Nanobody variants against a NifB/NifX family protein

The target is a NifB/NifX family molybdenum-iron cluster-binding protein from an unclassified Sulfuricurvum, possibly one domain of it: MLIAFASSDGVTVNQHFGWSKSFELYRITEDNAEFIKTLDSSQDAIEDEHEKLAYKISTVKEADIMYCSQIGPTASKMVLASKIYPMRSGENDRIDETIVKLQELLLGNPPPWLQRIVHTTKDKEIKCL

The binder starts as this nanobody: QVQLVETGGGLVQPGGSLRLSCTASGFTIDDYFMYWVRQAPGKGLEWLSEIAPLIDEWSYADSVKGRFTISRDNAKNTLYLQMNSLQPDDTAVYFCAKSAGGYFTLDVSFDYWGQGTQVTVSS

Here is the predicted structure of the unmutated complex.
Amino acid sequence: MLIAFASSDGVTVNQHFGWSKSFELYRITEDNAEFIKTLDSSQDAIEDEHEKLAYKISTVKEADIMYCSQIGPTASKMVLASKIYPMRSGENDRIDETIVKLQELLLGNPPPWLQRIVHTTKDKEIKCL
Amino acid sequence: QVQLVETGGGLVQPGGSLRLSCTASGFTIDDYFMYWVRQAPGKGLEWLSEIAPLIDEWSYADSVKGRFTISRDNAKNTLYLQMNSLQPDDTAVYFCAKSAGGYFTLDVSFDYWGQGTQVTVSS
């Protein structure tokens, strides 16, 4: 499963989806976490708000989940239409702690929407969970 | 003030149908995962159905799949459960519940639910 974290420091989920300059991409399984790359989302010259959101979505298109501090309803619907699940962090949530919480949920009783993400993951290197 | 009020329960014969309603106040149901759960006499809570925020995606427990249908009407801020082919083991108090976190969240707990509505299936 692939997760993009909206982060300016590589440590905390501290960015609003629409304003994030970068995303940290991780591969997550129930027992492993691997940093893959930083996704560049720094283009700010787009004036049309719908095109700006489309650009942000294109930068995270390979992710199954996009984790951010804030996202509005319009952006959330656009992200979901691209089969990316938007998740909101608490204030100062750390990427490493968030991964542990997700792994604990995967090992326990994951909600149906999370089970669907695992089943339909965009991660081509996934092993069956 | 957050409230959920379930209605539409009652006595029905085996094979019958009921439609439950859950009217919400104090929040917008489209912003949260919404659930139907039930509690049969002397048993714990059983998850039945989930409907996703913002989009038309839903899930069902295997025990009710094909018989029960979750839906919502955002204009009325109301959640529905259509129950068909009811059997005696569907007898329970039915609750709607709101997820604690908005949108998609790792917090799978409920923060609010209603008083429930009784469904009794007997001949």

The site combines a strand, running from target Tyr85 to Arg88, with helices bearing Leu80, Lys101, Leu102, Leu105, Pro112, Trp113 and Arg116. Numbering is sequential along each chain. All structures and binding effects here are model predictions, and experiments might show something different. Each design is made from the best so far, called the parent sequence, and compared with it.

1. What does a larger aromatic ring do in CDR3, as in Phe104Trp? It is predicted to strengthen binding, and it enters the parent sequence. Phenylalanine lies against target Leu80, Tyr85, Pro86 and Trp113. Tryptophan keeps these partners, reaches Met87 and forms a backbone-to-backbone hydrogen bond with Arg88. Fuller coverage of the strand probably outweighs the loss of contact between binder Val108 and target Leu105.

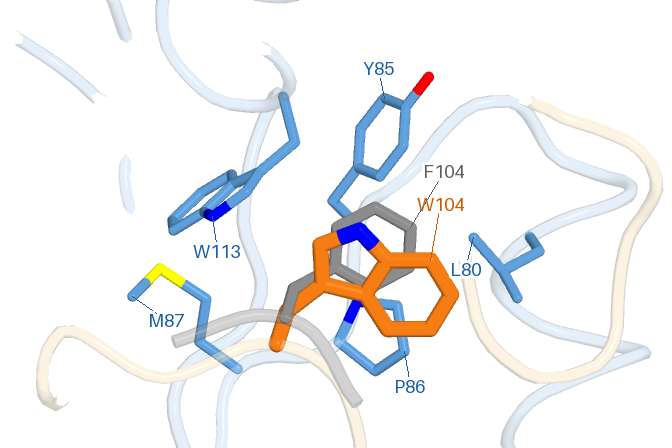
Phe104Trp, with the old side chain gray, the new one orange, and target Leu80, Tyr85, Pro86, Met87 and Trp113 blue. Each close-up shows one of several predicted models, with close polar atoms joined by dashes; the text goes by what most predictions agree on, which may be fewer bonds.

2. How does Ser109Arg, further along CDR3, fare? This design is far superior by the score and becomes the parent sequence. Neither side chain holds a lasting contact with the target. Binder Val108 regains target Leu105, which may reflect an adjustment of the loop, but the contacts do not explain so large a gain.

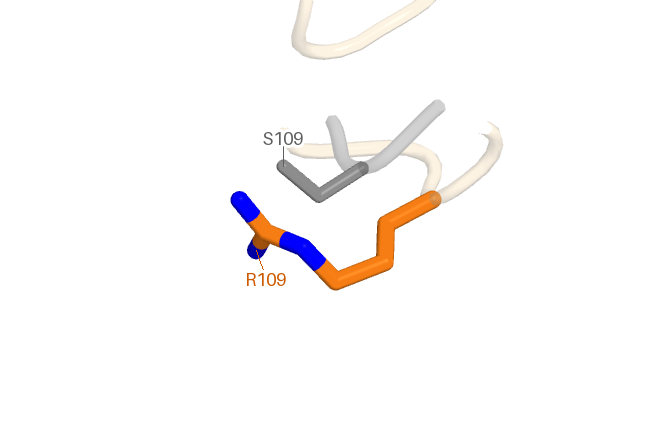
Ser109Arg, with no target residue near enough to draw.

3. What comes of removing a methyl group with Thr105Ser? The substitution is predicted to be beneficial and is carried forward. Both residues only graze target Met87 and Trp113. Serine may fit more easily between its bulky CDR3 neighbours, although the contacts show no difference.

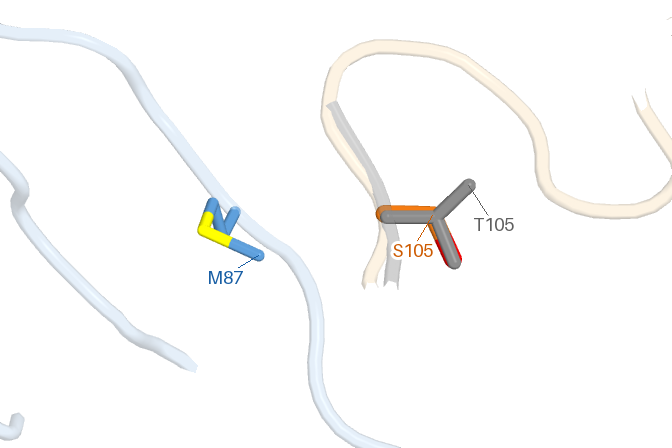
Thr105Ser beside target Met87.

4. What if CDR1 takes on a negative charge through Tyr35Asp? The design underperforms badly in silico. Tyrosine brushes target Pro111 and Trp113, whereas aspartate has no steady partner, and binder Glu50 also loses its contact with target Pro112. An acid may be poorly tolerated beside this nonpolar patch.

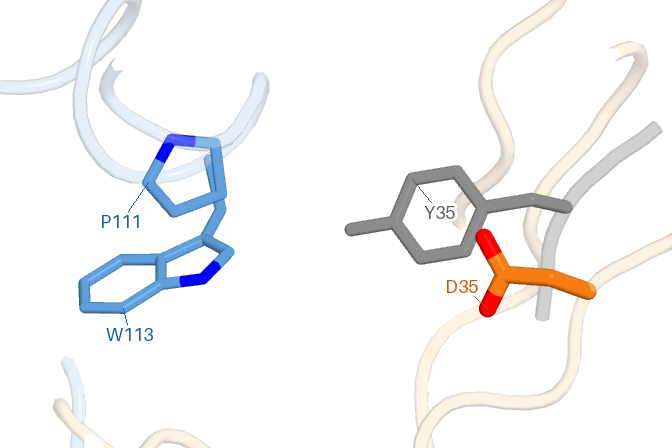
Tyr35Asp near target Pro111 and Trp113.

5. How does CDR3 respond to Leu106Thr? Binding is predicted to weaken greatly. Leucine nestles among target Tyr67, Met87, Lys101 and Leu102, a largely hydrophobic group when the lysine's carbon chain is included. Threonine is presumably too short and polar for it, though the variant cannot be placed reliably on the target.

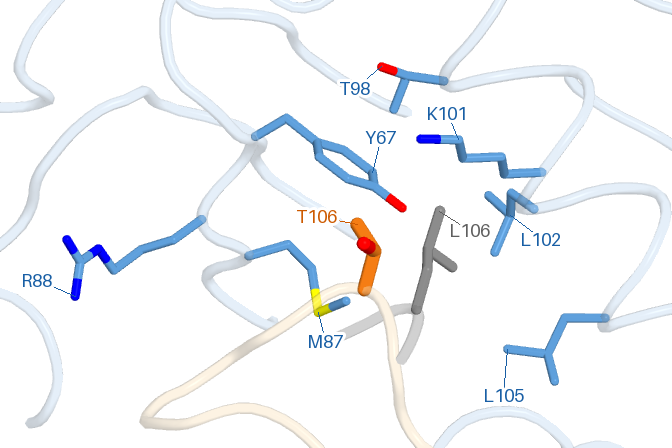
Leu106Thr among target Tyr67, Met87, Lys101, Leu102 and Leu105.

6. What happens when Ser105Met lengthens the neighbouring side chain? The result is far inferior by the score. Serine makes only glancing contact with target Met87 and Trp113, and the methionine design has no dependable binding geometry. Crowding is a plausible cause, since light contact need not mean spare room.

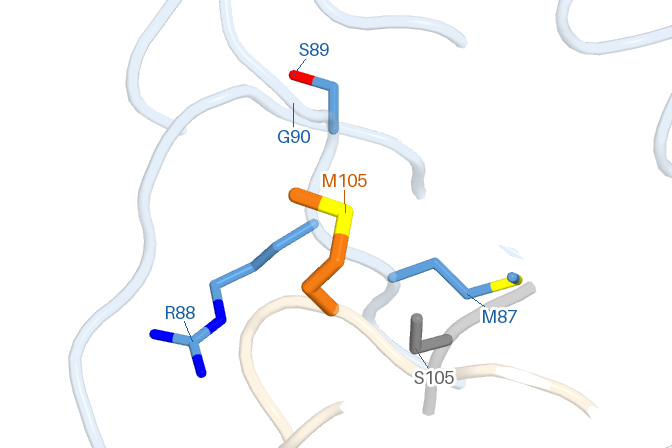
Ser105Met, laid onto the earlier design's pose, with target Met87, Arg88, Ser89 and Gly90.

7. What does Glu57Phe, trading a charge for a ring, do in CDR2? It is predicted to be strongly deleterious. Glutamate forms salt bridges with target Lys83 and Arg116 and a hydrogen bond with Tyr85. The variant's placement is uncertain, but a phenyl ring can supply none of these bonds, which probably accounts for the loss.

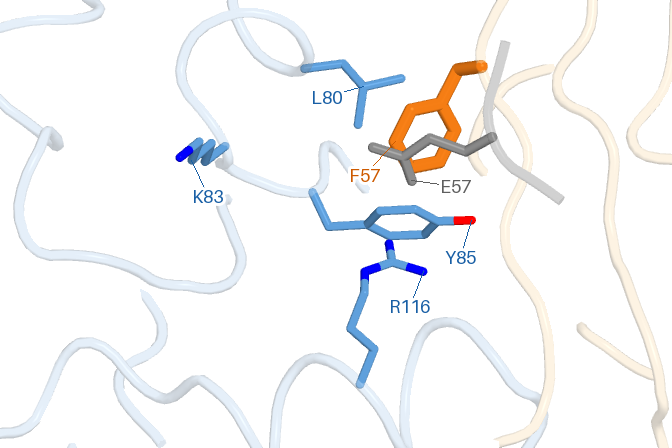
Glu57Phe with target Leu80, Lys83, Tyr85 and Arg116.

8. How do Trp104Phe and Val108Pro behave together? The pair underperforms by a wide margin in silico. In the parent sequence, Trp104 rests on target Leu80, Tyr85, Pro86 and Trp113, and Val108 on target Leu105 and Pro111. No trustworthy complex emerges for the variant. The smaller ring undoes an earlier gain and proline may distort the loop, but their shares cannot be separated.

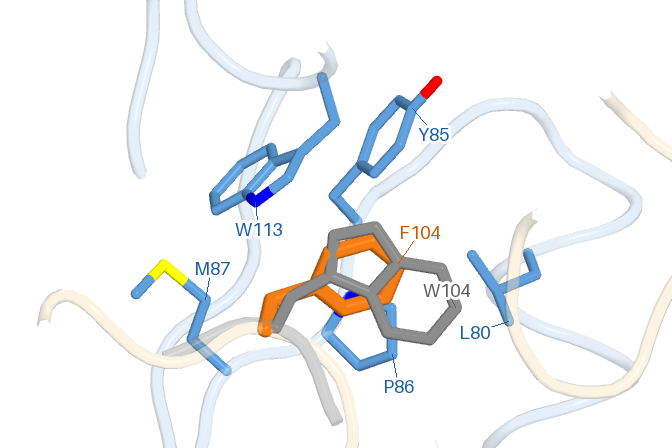
Trp104Phe with target Leu80, Tyr85, Pro86, Met87 and Trp113.

9. What follows from adding bulk to CDR2 with Leu54Trp? The substitution is predicted to weaken binding sharply. Leucine touches target Lys77 and Leu80; tryptophan keeps Leu80 but exchanges Lys77 for Pro73 and Ser76, while binder Ser59 picks up target Pro112. These contacts do not explain the drop, though leucine's shape may suit this helix better.

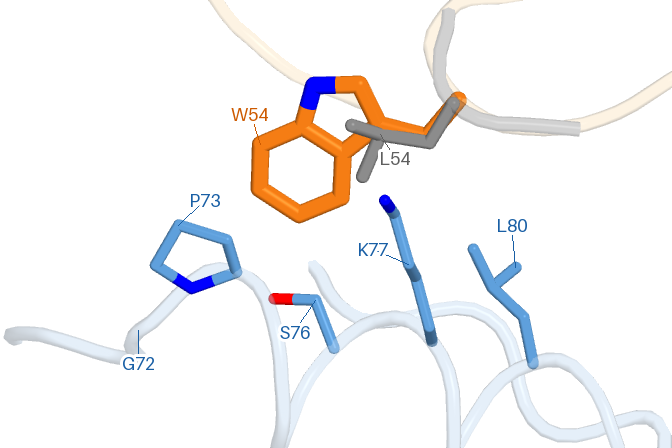
Leu54Trp alongside target Pro73, Ser76, Lys77 and Leu80.

10. And what of the same ring in CDR3, through Tyr103Trp? This is predicted to be neutral, and the parent sequence keeps tyrosine. Tryptophan retains the contact with target Arg88 and adds Ile71, Pro73 and Ser76. Meanwhile binder Leu54 leaves target Lys77, and binder Glu57 loses its hydrogen bond to target Tyr85, so gains and losses may cancel.

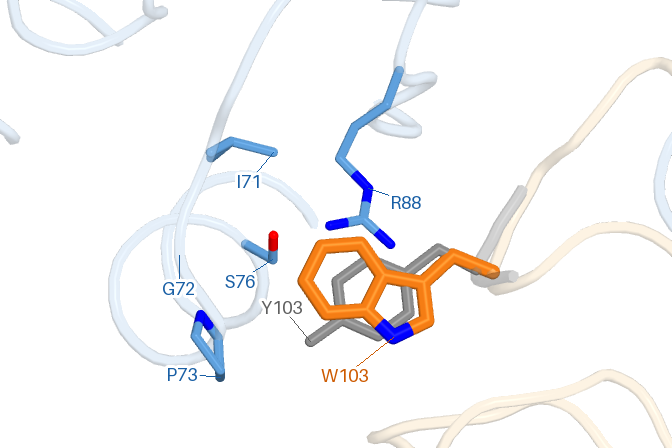
Tyr103Trp with target Ile71, Pro73, Ser76 and Arg88.

11. Where does the aliphatic replacement Trp104Leu stand? By the score, it is far inferior. Tryptophan spans target Leu80, Tyr85, Pro86 and Trp113, while the leucine design settles into no convincing orientation. Taken with the phenylalanine comparison, this suggests that the patch needs a broad, flat ring as well as hydrophobicity.

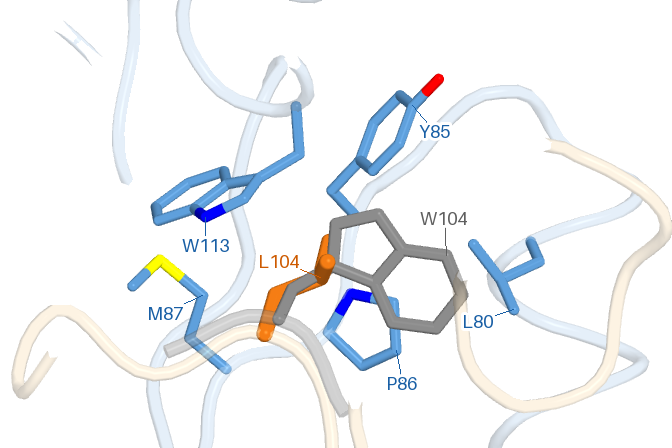
Trp104Leu facing target Leu80, Tyr85, Pro86, Met87 and Trp113.

12. What does Tyr35Val do back in CDR1? It performs about as well as the parent sequence in silico and is not adopted. The faint contacts with target Pro111 and Trp113 disappear, and binder Glu50 lets go of Trp113, but binder Glu57 and Ser59 gain packing against target Arg116 and Pro112, respectively. Since the ring appears dispensable, aspartate's penalty here more likely comes from its charge or polarity.

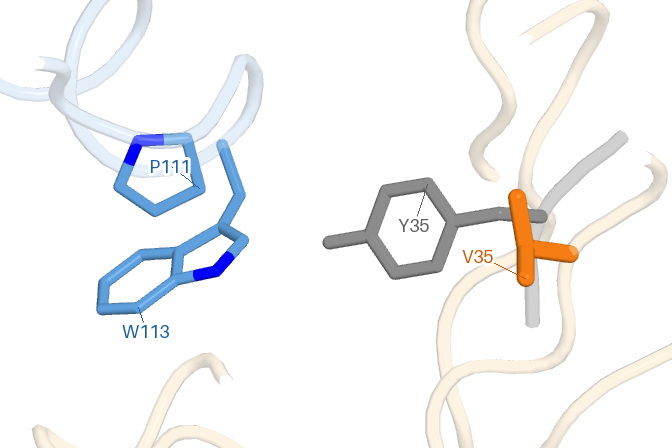
Tyr35Val near target Pro111 and Trp113.

13. What results from combining Ser59Trp in CDR2 with Trp104Phe? The combination is predicted to be highly deleterious. Binder position 59 swaps its hydrogen bond to target Arg116 for packing against that residue. Phe104 meets target Pro86 and Met87 and bonds backbone to backbone with Arg88, but lacks tryptophan's contacts with Leu80, Tyr85 and Trp113. Binder Glu57 also loses its bond to Tyr85. The first design makes position 104 a likely contributor, though neither substitution is isolated here.

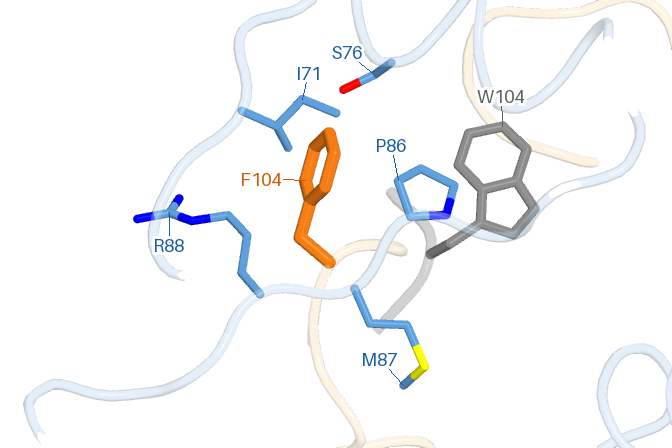
Trp104Phe, with the old binder laid onto the new pose, beside target Ile71, Ser76, Pro86, Met87 and Arg88.

14. How does Phe33Ile in CDR1 compare? A large weakening of binding is predicted. Phenylalanine leans on target Trp113, and with isoleucine the complex cannot be modelled with confidence. A branched side chain probably cannot reproduce the contact between the two rings.

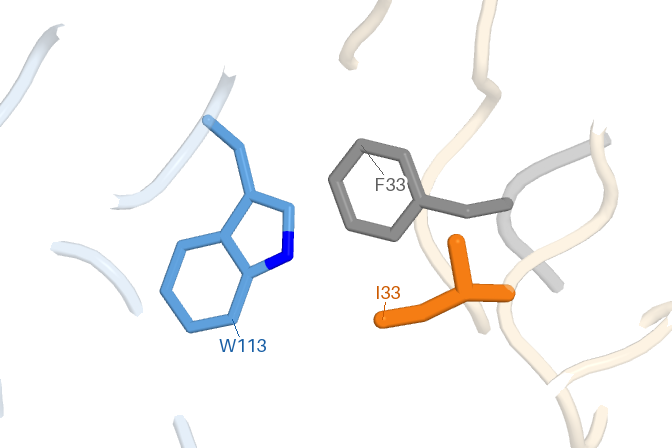
Phe33Ile next to target Trp113.

15. What is the effect of Ser99Gly at the base of CDR3? It underperforms markedly in silico. Neither residue steadily touches the target, yet binder Glu50 loses its packing and hydrogen bond with target Trp113, while binder Ser59 gains target Pro112. Similar shifts accompany the neutral Tyr35Val, so they are an insufficient explanation. Glycine may instead make the loop too flexible.

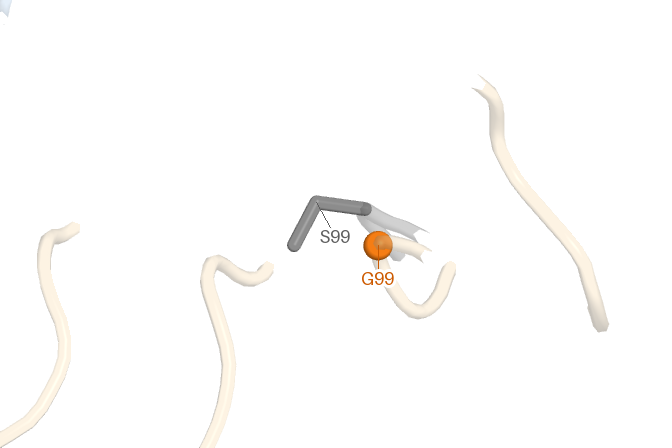
Ser99Gly, with no target residue close enough to show.

16. What happens with Glu50Tyr in CDR2? The design is much inferior by the score. Both side chains sit against target Pro112 and Trp113, but only glutamate hydrogen bonds to the Trp113 backbone. Losing that bond, or having to accommodate a ring, may be the cost.

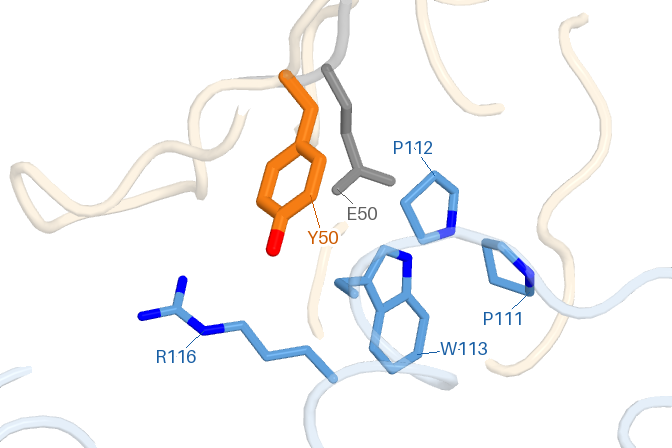
Glu50Tyr with target Pro111, Pro112, Trp113 and Arg116.

17. How does Ser59Trp fare when paired with Phe110Leu in CDR3? This design outperforms the parent sequence in silico, and both substitutions are kept. Trp59 gives up serine's hydrogen bond to target Arg116 and lies against Pro112, and aromatic rings often pair well with proline. Binder position 110 has no stable target contact before or after, and binder Tyr103 loses target Arg88. The gain could come from the new packing, an indirect effect of Leu110, or both.

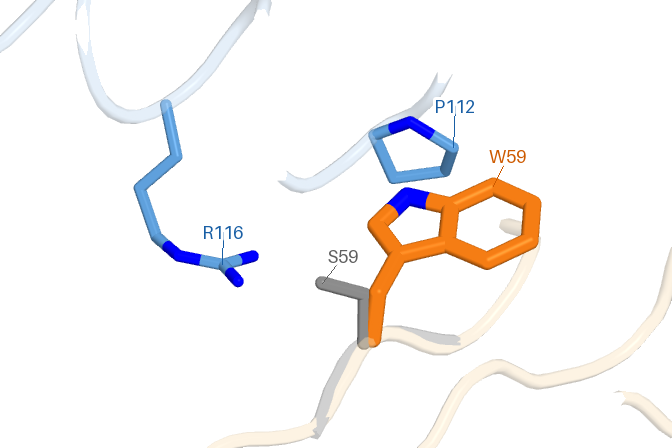
Ser59Trp beside target Pro112 and Arg116.

18. What do Trp59Val and Ser105Phe do together? They are predicted to weaken binding severely. In the parent sequence, Trp59 covers target Pro112 and Ser105 skims target Met87 and Trp113; the variant yields no reliable arrangement. Bulk at 105 would fit the methionine result, but removing the ring at 59 may matter too.

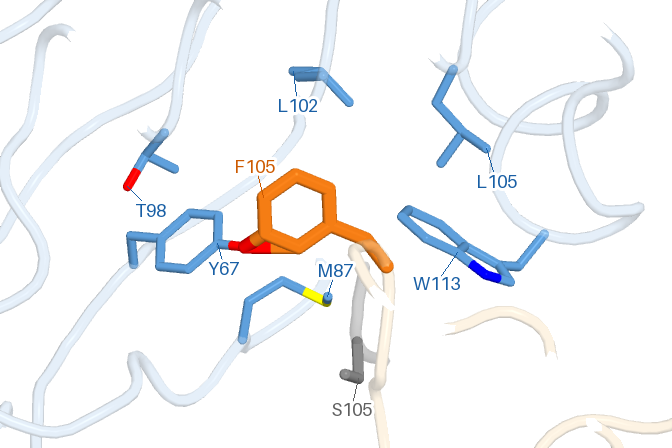
Ser105Phe with target Tyr67, Met87, Thr98, Leu102, Leu105 and Trp113.

The best overall is design 17, far superior to the start by the score. It carries Ser59Trp, Phe104Trp, Thr105Ser, Ser109Arg and Phe110Leu, and its interface is predicted with confidence.

Its sequence is: QVQLVETGGGLVQPGGSLRLSCTASGFTIDDYFMYWVRQAPGKGLEWLSEIAPLIDEWWYADSVKGRFTISRDNAKNTLYLQMNSLQPDDTAVYFCAKSAGGYWSLDVRLDYWGQGTQVTVSS

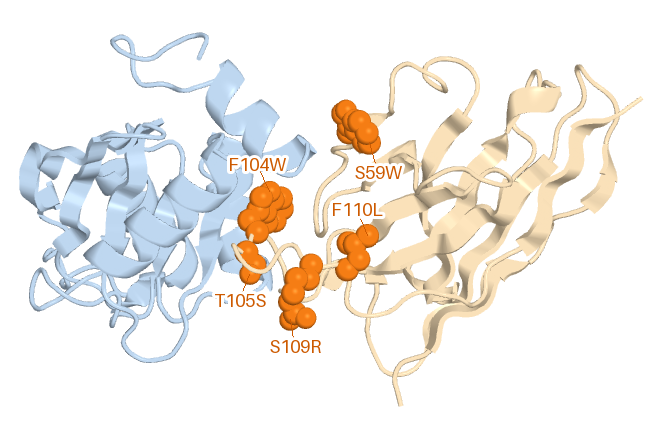
The final complex, with the target pale blue, the binder pale orange and the side chains that differ from the start as orange spheres.

What, then, does this target want from a binder? The predictions favor a hydrophobic centre with well-matched shapes. Binder Trp104 covers target Leu80, Tyr85 and Trp113, binder Leu106 fits among target Tyr67, Met87, Lys101 and Leu102, and binder Phe33 meets target Trp113. Around them, binder Leu54 and Ile55 lie on target Leu80, and binder Val108 on target Leu105 and Pro111.

They also favor glutamates at binder positions 50 and 57. In the final complex both pair with target Arg116, the first also bonding to the Trp113 backbone and the second to Lys83 and Tyr85. A small serine is preferred at binder position 105 and arginine at 109, while Trp59 and Leu110 are supported only as a pair.

The changes to avoid in the binder, by these predictions, are smaller side chains at 33, 104 or 106, rings in place of the two glutamates, added bulk at 54 or 105, aspartate at 35 and glycine at 99. Touching more target residues does not by itself improve a design, and positions that make no steady contact can still matter greatly.